Substitutions in a nanobody designed against glutathione-specific gamma-glutamylcyclotransferase

The target is glutathione-specific gamma-glutamylcyclotransferase from Mamiellales.

Target sequence: MDDTSTSTTTRTPRDHEAGMMPRAPLSTSDDEALWVFGYGSIVWRVGFEYEEATAPVCARGFRRRFYQGSTDHRGTTEFPGRTATLERCDDGEVCWGAAYKVSAANRAEVLEYLEVREKQYDERIEMDLYDVDDASASPVISNAVTYIATPAEINLNWLGNADDLAEQIAKARGPSGENSEYLYNLCAALRGMDIEDDDLYALEARVRMLRGD

Starting nanobody (numbered sequentially, not by an antibody scheme): QVQLVESGGGLVQPGGSLRLSCAASGFDLRNFLMNWVRQPPGKGLEWVSGILVHIGFTTYADSVEGRFTIIRDNDKKMVYLQMTSLKTEDTAVYYCAKDKVGEFDPDFEGRKFDSEGQGTQVTVSS

Structure prediction before any mutation:
Amino acid sequence: MDDTSTSTTTRTPRDHEAGMMPRAPLSTSDDEALWVFGYGSIVWRVGFEYEEATAPVCARGFRRRFYQGSTDHRGTTEFPGRTATLERCDDGEVCWGAAYKVSAANRAEVLEYLEVREKQYDERIEMDLYDVDDASASPVISNAVTYIATPAEINLNWLGNADDLAEQIAKARGPSGENSEYLYNLCAALRGMDIEDDDLYALEARVRMLRGD
Amino acid sequence: QVQLVESGGGLVQPGGSLRLSCAASGFDLRNFLMNWVRQPPGKGLEWVSGILVHIGFTTYADSVEGRFTIIRDNDKKMVYLQMTSLKTEDTAVYYCAKDKVGEFDPDFEGRKFDSEGQGTQVTVSS
């Protein structure tokens, strides 16, 4: 299946249209406000109108990973970039980010926008968000929507872990600019929220070293 | 009612400093991307700096980076622009502007400002 009919370009994330990924119905109704959780570019590059923002907040049972290939923003089909996803885990880890409340009136338009923006991400999921990393705490937001990339067969953009991940981020660029800018802006946003993320900041340091930034 | 009122402009010599203030009312600063833009004499609007207020994420035009600092104070409902090492090319009317989309991206062509203040004049002259 992934043999000679596939080249490096067929392993690269595809150009695709919004609506190609199946989406489960949301728990909230069409006439309700909608919370959106950002853990990657949505943290600092929101792109849609929102009526309320809450930060920092975290998703429990998830880790931020740069395992998703990007050919439409931070790379090309010839040389994909890497953007963030959430990896499910059961070890009590949390992933910090920001949440944005979309009015009921704007809900449909914002969901349509997100389907275009996140067209390479194969799952739209719901989750509770917390303002503290404490297993006994109640969520501050329920049914927040986010988009994640998984290694499912439908996701041709999945790159997974790699020894040269930092080198790839240091080199790739696409229509939204350099892949390193994505990482640097995410780190700056998390630092602005006083979030410690040693693995992410170590990745940033390696990419800065590779680029001479 | 949404209001933005700029102040703090004035006449200053090259190399000098000024701090511009933007007093905001009628909305929660934390829900917006707040910007400073400027209009030099005889020219169009030029973006200077922005801050995504709830997380403190800041961006700057190349021409001012390292010299200007955008600052939020949500308790006082203020956004400031601290300007240092001023040059004659910084002479302009400076406006505070609220961005309804919550995005700053140099490649985003459709940037729209929801509201702007009346402006404050900065003149850098020897």

All structures and binding effects described here are predicted by computation, and none is measured.

Mutant 1. I55M makes the nanobody a far poorer predicted binder. In the starting design, I55 rests against target V43 and M193, both hydrophobic helix residues. Methionine is also nonpolar, but it is longer and more flexible, which may suit this patch less well. The mutant cannot be placed reliably on the target, so its contacts are unknown.

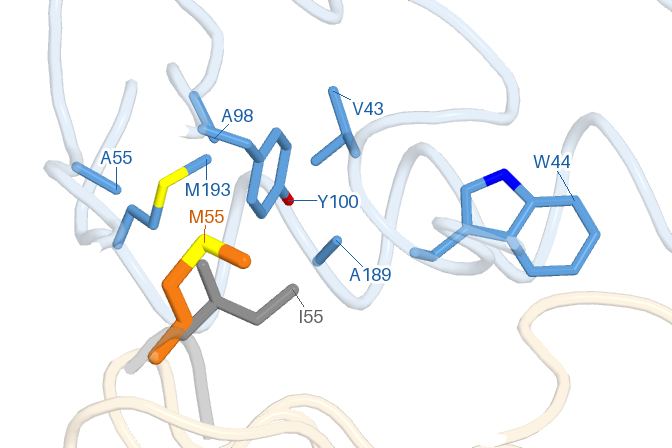
I55M near target V43 and M193, with the old side chain in gray, the new one in orange and target residues in blue. Dashes in these pictures mark polar contacts in a single prediction; the text counts only contacts that most of the models share.

Mutant 2. I55Q is expected to hurt binding greatly, and it yields no dependable bound structure. Glutamine would bring a polar amide to target V43 and M193, where shedding water is probably costly without a hydrogen-bond partner.

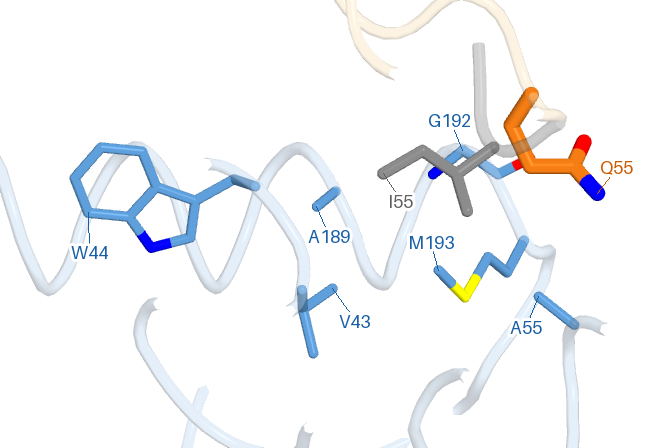
I55Q with target V43, W44 and M193.

Mutant 3. With I55L, predicted binding is sharply reduced and the binding mode is again uncertain. Leucine matches isoleucine in size and hydrophobicity but branches one carbon further out. This suggests that the patch at target V43 and M193 selects for shape as well as nonpolar character. The starting design remains the running best.

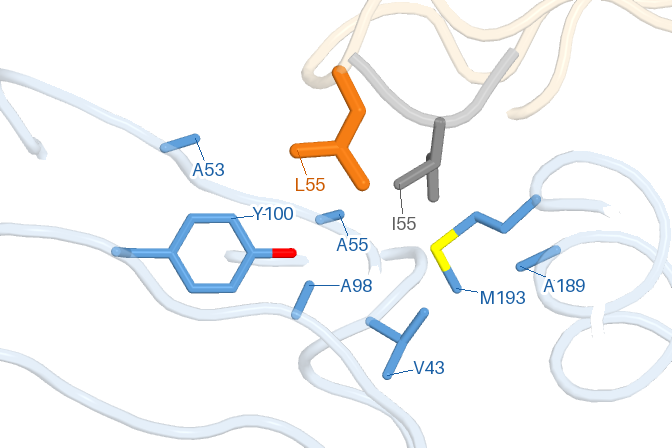
I55L with target V43, Y100 and M193.

Mutant 4. D107W leaves predicted binding essentially unchanged and is not kept. Binder D107 only grazes target P175 and S176, and the tryptophan only grazes target R45. Elsewhere, binder V101 gains contact with target E49, while binder G102 loses its backbone hydrogen bond to target V46. Position 107 seems too peripheral for a large ring to add much.

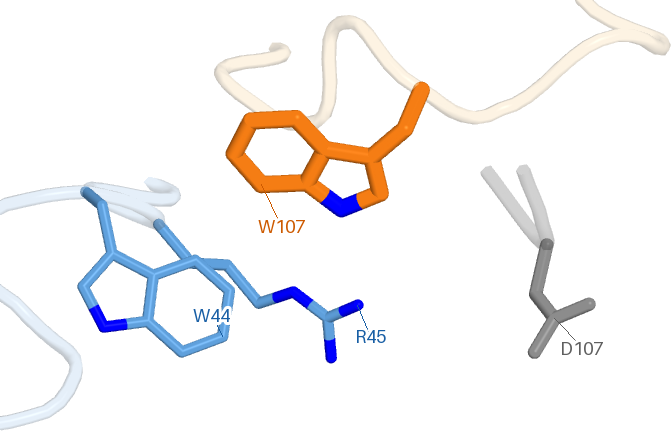
D107W near target W44 and R45, with the old binder laid onto the new pose.

Mutant 5. The E103I mutant is about as likely to bind as the running best, by the model, so E103 stays. The glutamate lies against target R45 and G47 and forms a salt bridge with R45. Isoleucine retains only the G47 contact, while binder K100 gains contact with target E49. The salt bridge may be worth little, as is common for exposed ion pairs, or the new contact may offset its loss.

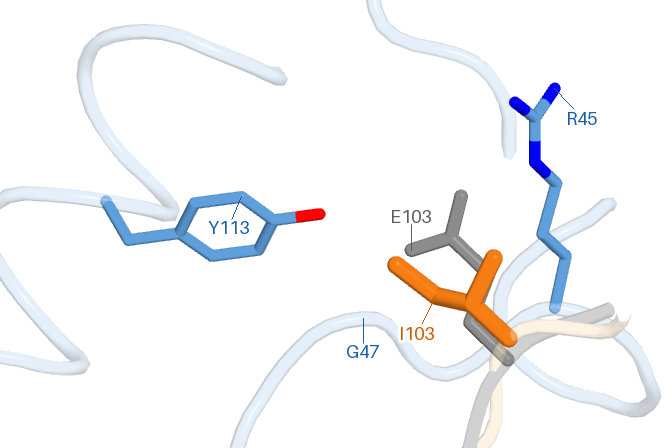
E103I with target R45, G47 and Y113.

Mutant 6. L52Y and V101M together give a much poorer predicted binder, with no trustworthy placement on the target. In the running best, L52 touches target W44, and the V101 backbone hydrogen-bonds to the backbone of target G47 and F48. Tyrosine may be too bulky beside W44, but the effects of the two substitutions cannot be separated.

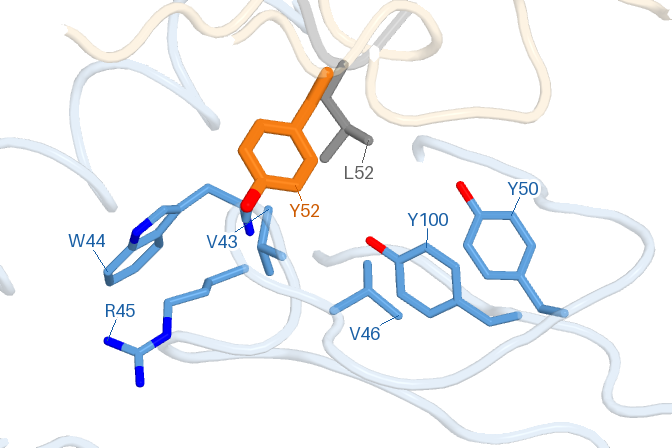
L52Y with target V43, W44 and R45.

Mutant 7. P106E improves predicted binding, and this mutant becomes the running best. Neither proline nor glutamate makes a lasting target contact, so direct interactions do not explain the gain. Binder V101 does gain contact with target F48. One possibility is that removing the rigid proline lets the loop settle more closely against the target.

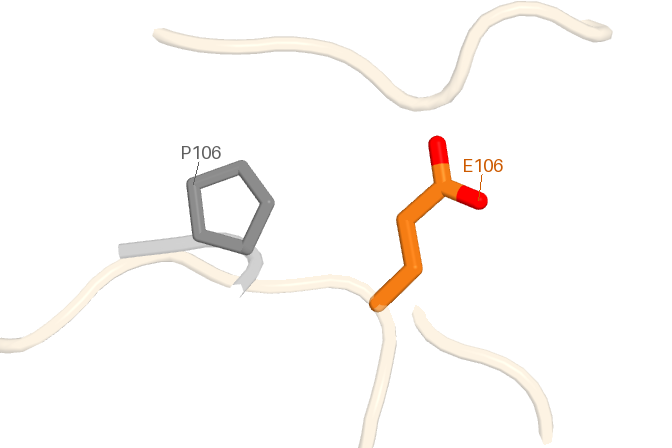
P106E, with the old binder laid onto the new pose and no target residue near enough to draw.

Mutant 8. H54F is expected to hurt binding and is not carried forward. Binder H54 sits against target A53 and Y100 and hydrogen-bonds to Y100. Phenylalanine instead touches target A53, T54 and A55, and binder V101 loses its contact with target F48. The phenyl ring has no polar atoms, so the missing hydrogen bond is a plausible cause.

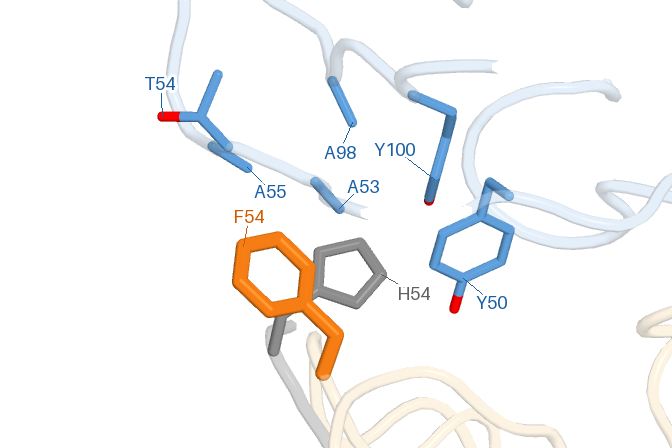
H54F with target A53, T54, A55 and Y100.

Mutant 9. F57H makes the nanobody far less likely to bind, by the model, and no reliable complex emerges. Binder F57 covers a helical surface formed by target W44, N185, A188 and A189. Histidine is smaller and more polar, and probably complements this largely hydrophobic surface poorly.

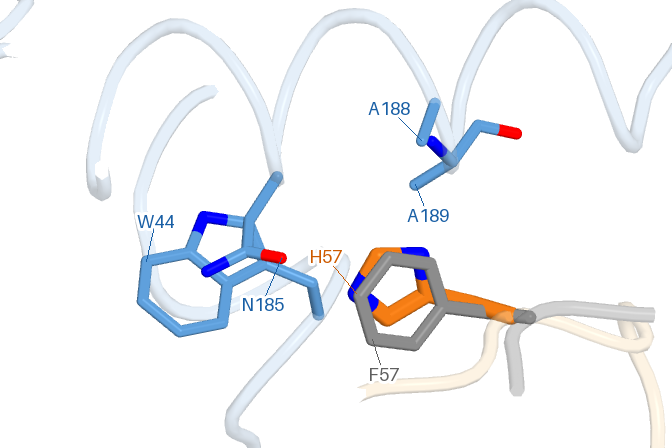
F57H with target W44, N185, A188 and A189.

Mutant 10. K100W greatly reduces predicted binding. In the running best, K100 touches target E49 and forms a salt bridge with it. Tryptophan contacts target F48 and E49 but cannot pair charges. Although binder N31 gains contact with target E51, binder V101 loses contact with target F48, and binder G102 loses its backbone hydrogen bond to target V46. Beyond removing the charge, the bulky ring may displace the neighboring loop residues.

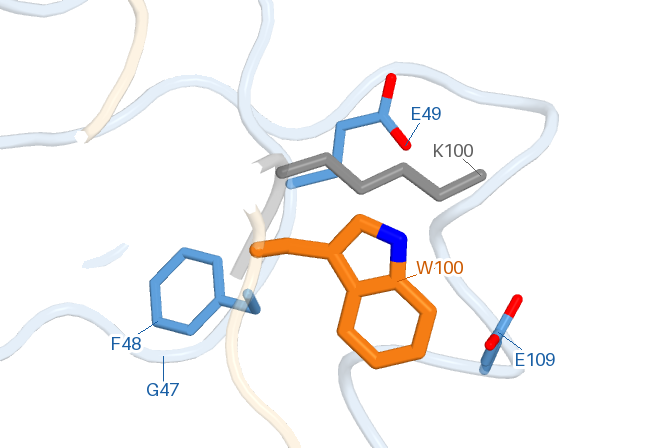
K100W near target G47, F48 and E49, with the old binder laid onto the new pose.

Mutant 11. N31S combined with V101Y gives a better predicted binder, and both substitutions enter the running best. Serine preserves the hydrogen bonds that asparagine makes to target Y50 and the A53 backbone, and it adds close contact with A53. Binder Y101 keeps the backbone pairing with target G47 and F48, and the larger residue also reaches E49. In addition, binder F32 now meets target Y50 and E51, and binder R72 hydrogen-bonds to the backbone of target G192. The broader interface may explain the gain, which cannot be assigned to either substitution alone.

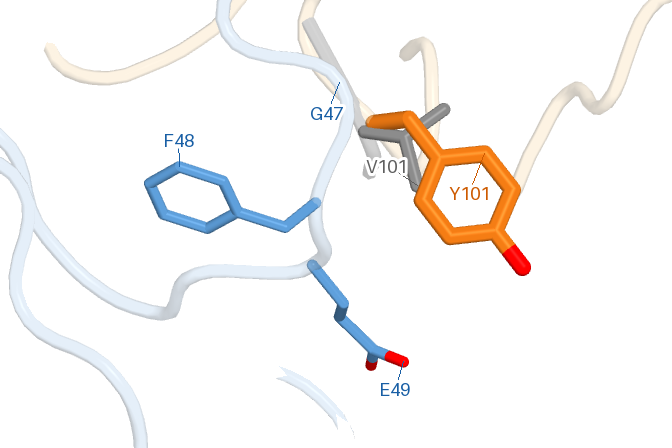
V101Y with target G47, F48 and E49.

Mutant 12. The pair F57L and K100V is expected to hurt binding severely, and the bound arrangement is unresolved. Leucine removes the aromatic ring that lies on target W44, N185, A188 and A189, while valine removes the positive charge beside target E49. Either loss could matter, since both positions are sensitive when changed singly in mutants 9 and 10.

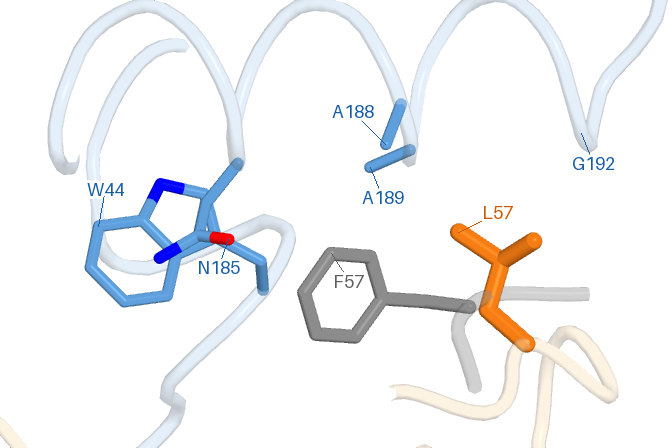
F57L with target W44, N185, A188 and A189.

Mutant 13. G56N is expected to help binding and is carried forward. Binder G56 has no persistent target contact, whereas asparagine reaches target G192, next to the M193 that binder I55 touches. The hydrogen bond from binder R72 to the G192 backbone is lost. The added side chain appears to extend the contact surface between binder I55 and F57 enough to outweigh that loss.

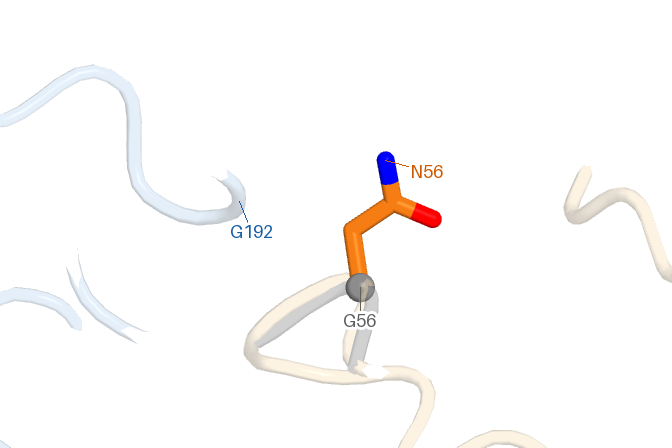
G56N with target G192.

Mutant 14. With F57N and E103Y, the nanobody is a far poorer predicted binder and has no well-defined position on the target. A small polar amide replaces the ring beside target W44, and tyrosine cannot form the salt bridge to target R45. Mutant 5 tolerates losing that bridge, which points toward F57N, although a penalty from the bulky tyrosine cannot be excluded.

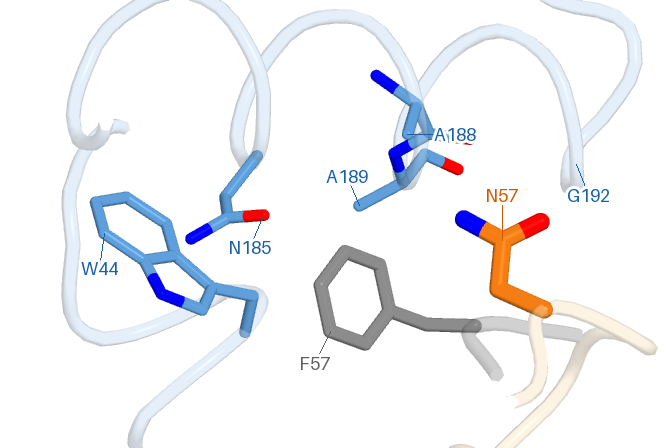
F57N with target W44, N185, A188 and A189.

Mutant 15. After F104I, predicted binding is about the same, and the running best keeps F104. The phenylalanine only brushes target W44, and isoleucine makes no consistent target contact. This ring seems to contribute little to the interface.

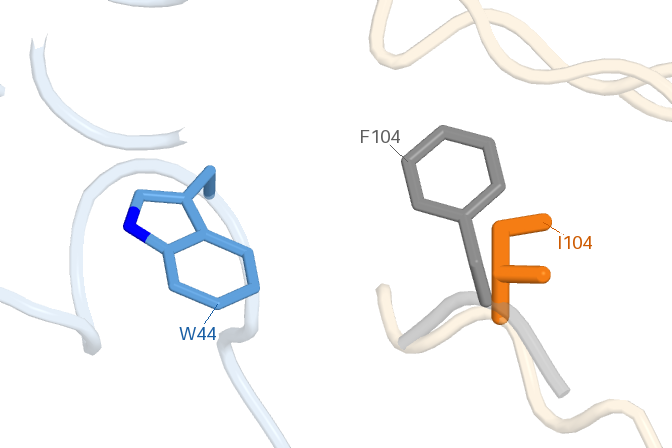
F104I with target W44.

Mutant 16. S31N, which restores the starting residue, together with H54F makes the nanobody much less likely to bind, by the model. Asparagine keeps the hydrogen bonds to target Y50 and A53 but no longer fits closely against A53. Phenylalanine touches target A53, A55 and Y100 without hydrogen-bonding to Y100, and binder I55 loses a contact with target W44. The result agrees with mutant 8 in suggesting that the histidine hydrogen bond matters, though the share due to S31N is unknown.

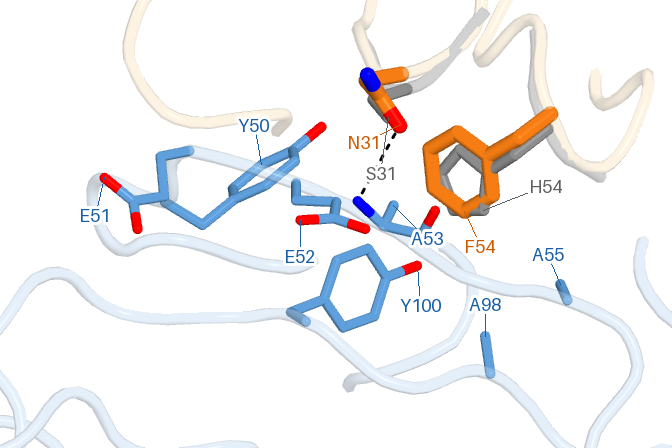
H54F and S31N with target Y50, E52, A53 and Y100.

The best design overall is mutant 13, which carries N31S, G56N, V101Y and P106E. It is a far better predicted binder than the starting nanobody, and its interface is modelled with confidence.

Final sequence: QVQLVESGGGLVQPGGSLRLSCAASGFDLRSFLMNWVRQPPGKGLEWVSGILVHINFTTYADSVEGRFTIIRDNDKKMVYLQMTSLKTEDTAVYYCAKDKYGEFDEDFEGRKFDSEGQGTQVTVSS

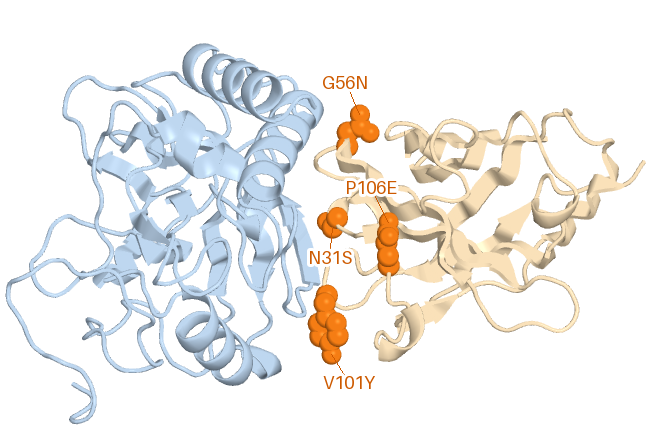
The final complex, with the target in pale blue, the binder in pale orange and the side chains that differ from the start as orange spheres.

On the target's helical patch around V43, W44, A189 and M193, the predictions favor closely fitting hydrophobic side chains: isoleucine at binder position 55 and phenylalanine at 57, with L52 alongside. Asparagine at binder position 56 extends this surface to target G192. Along the target's strands, they favor histidine at binder position 54, which can hydrogen-bond to target Y100.

At the target loop from V46 to E49, the predictions favor intact backbone pairing through binder positions 101 and 102, with lysine at 100 beside target E49. Tyrosine at binder position 101 is favored together with serine at 31, and glutamate is preferred to proline at 106 despite making no lasting contact.

The predictions argue against methionine, glutamine or even leucine at binder position 55, removal of the phenyl ring at 57, phenylalanine at 54 and tryptophan at 100. The single substitutions tried at binder positions 103, 104 and 107 are tolerated but bring no predicted gain.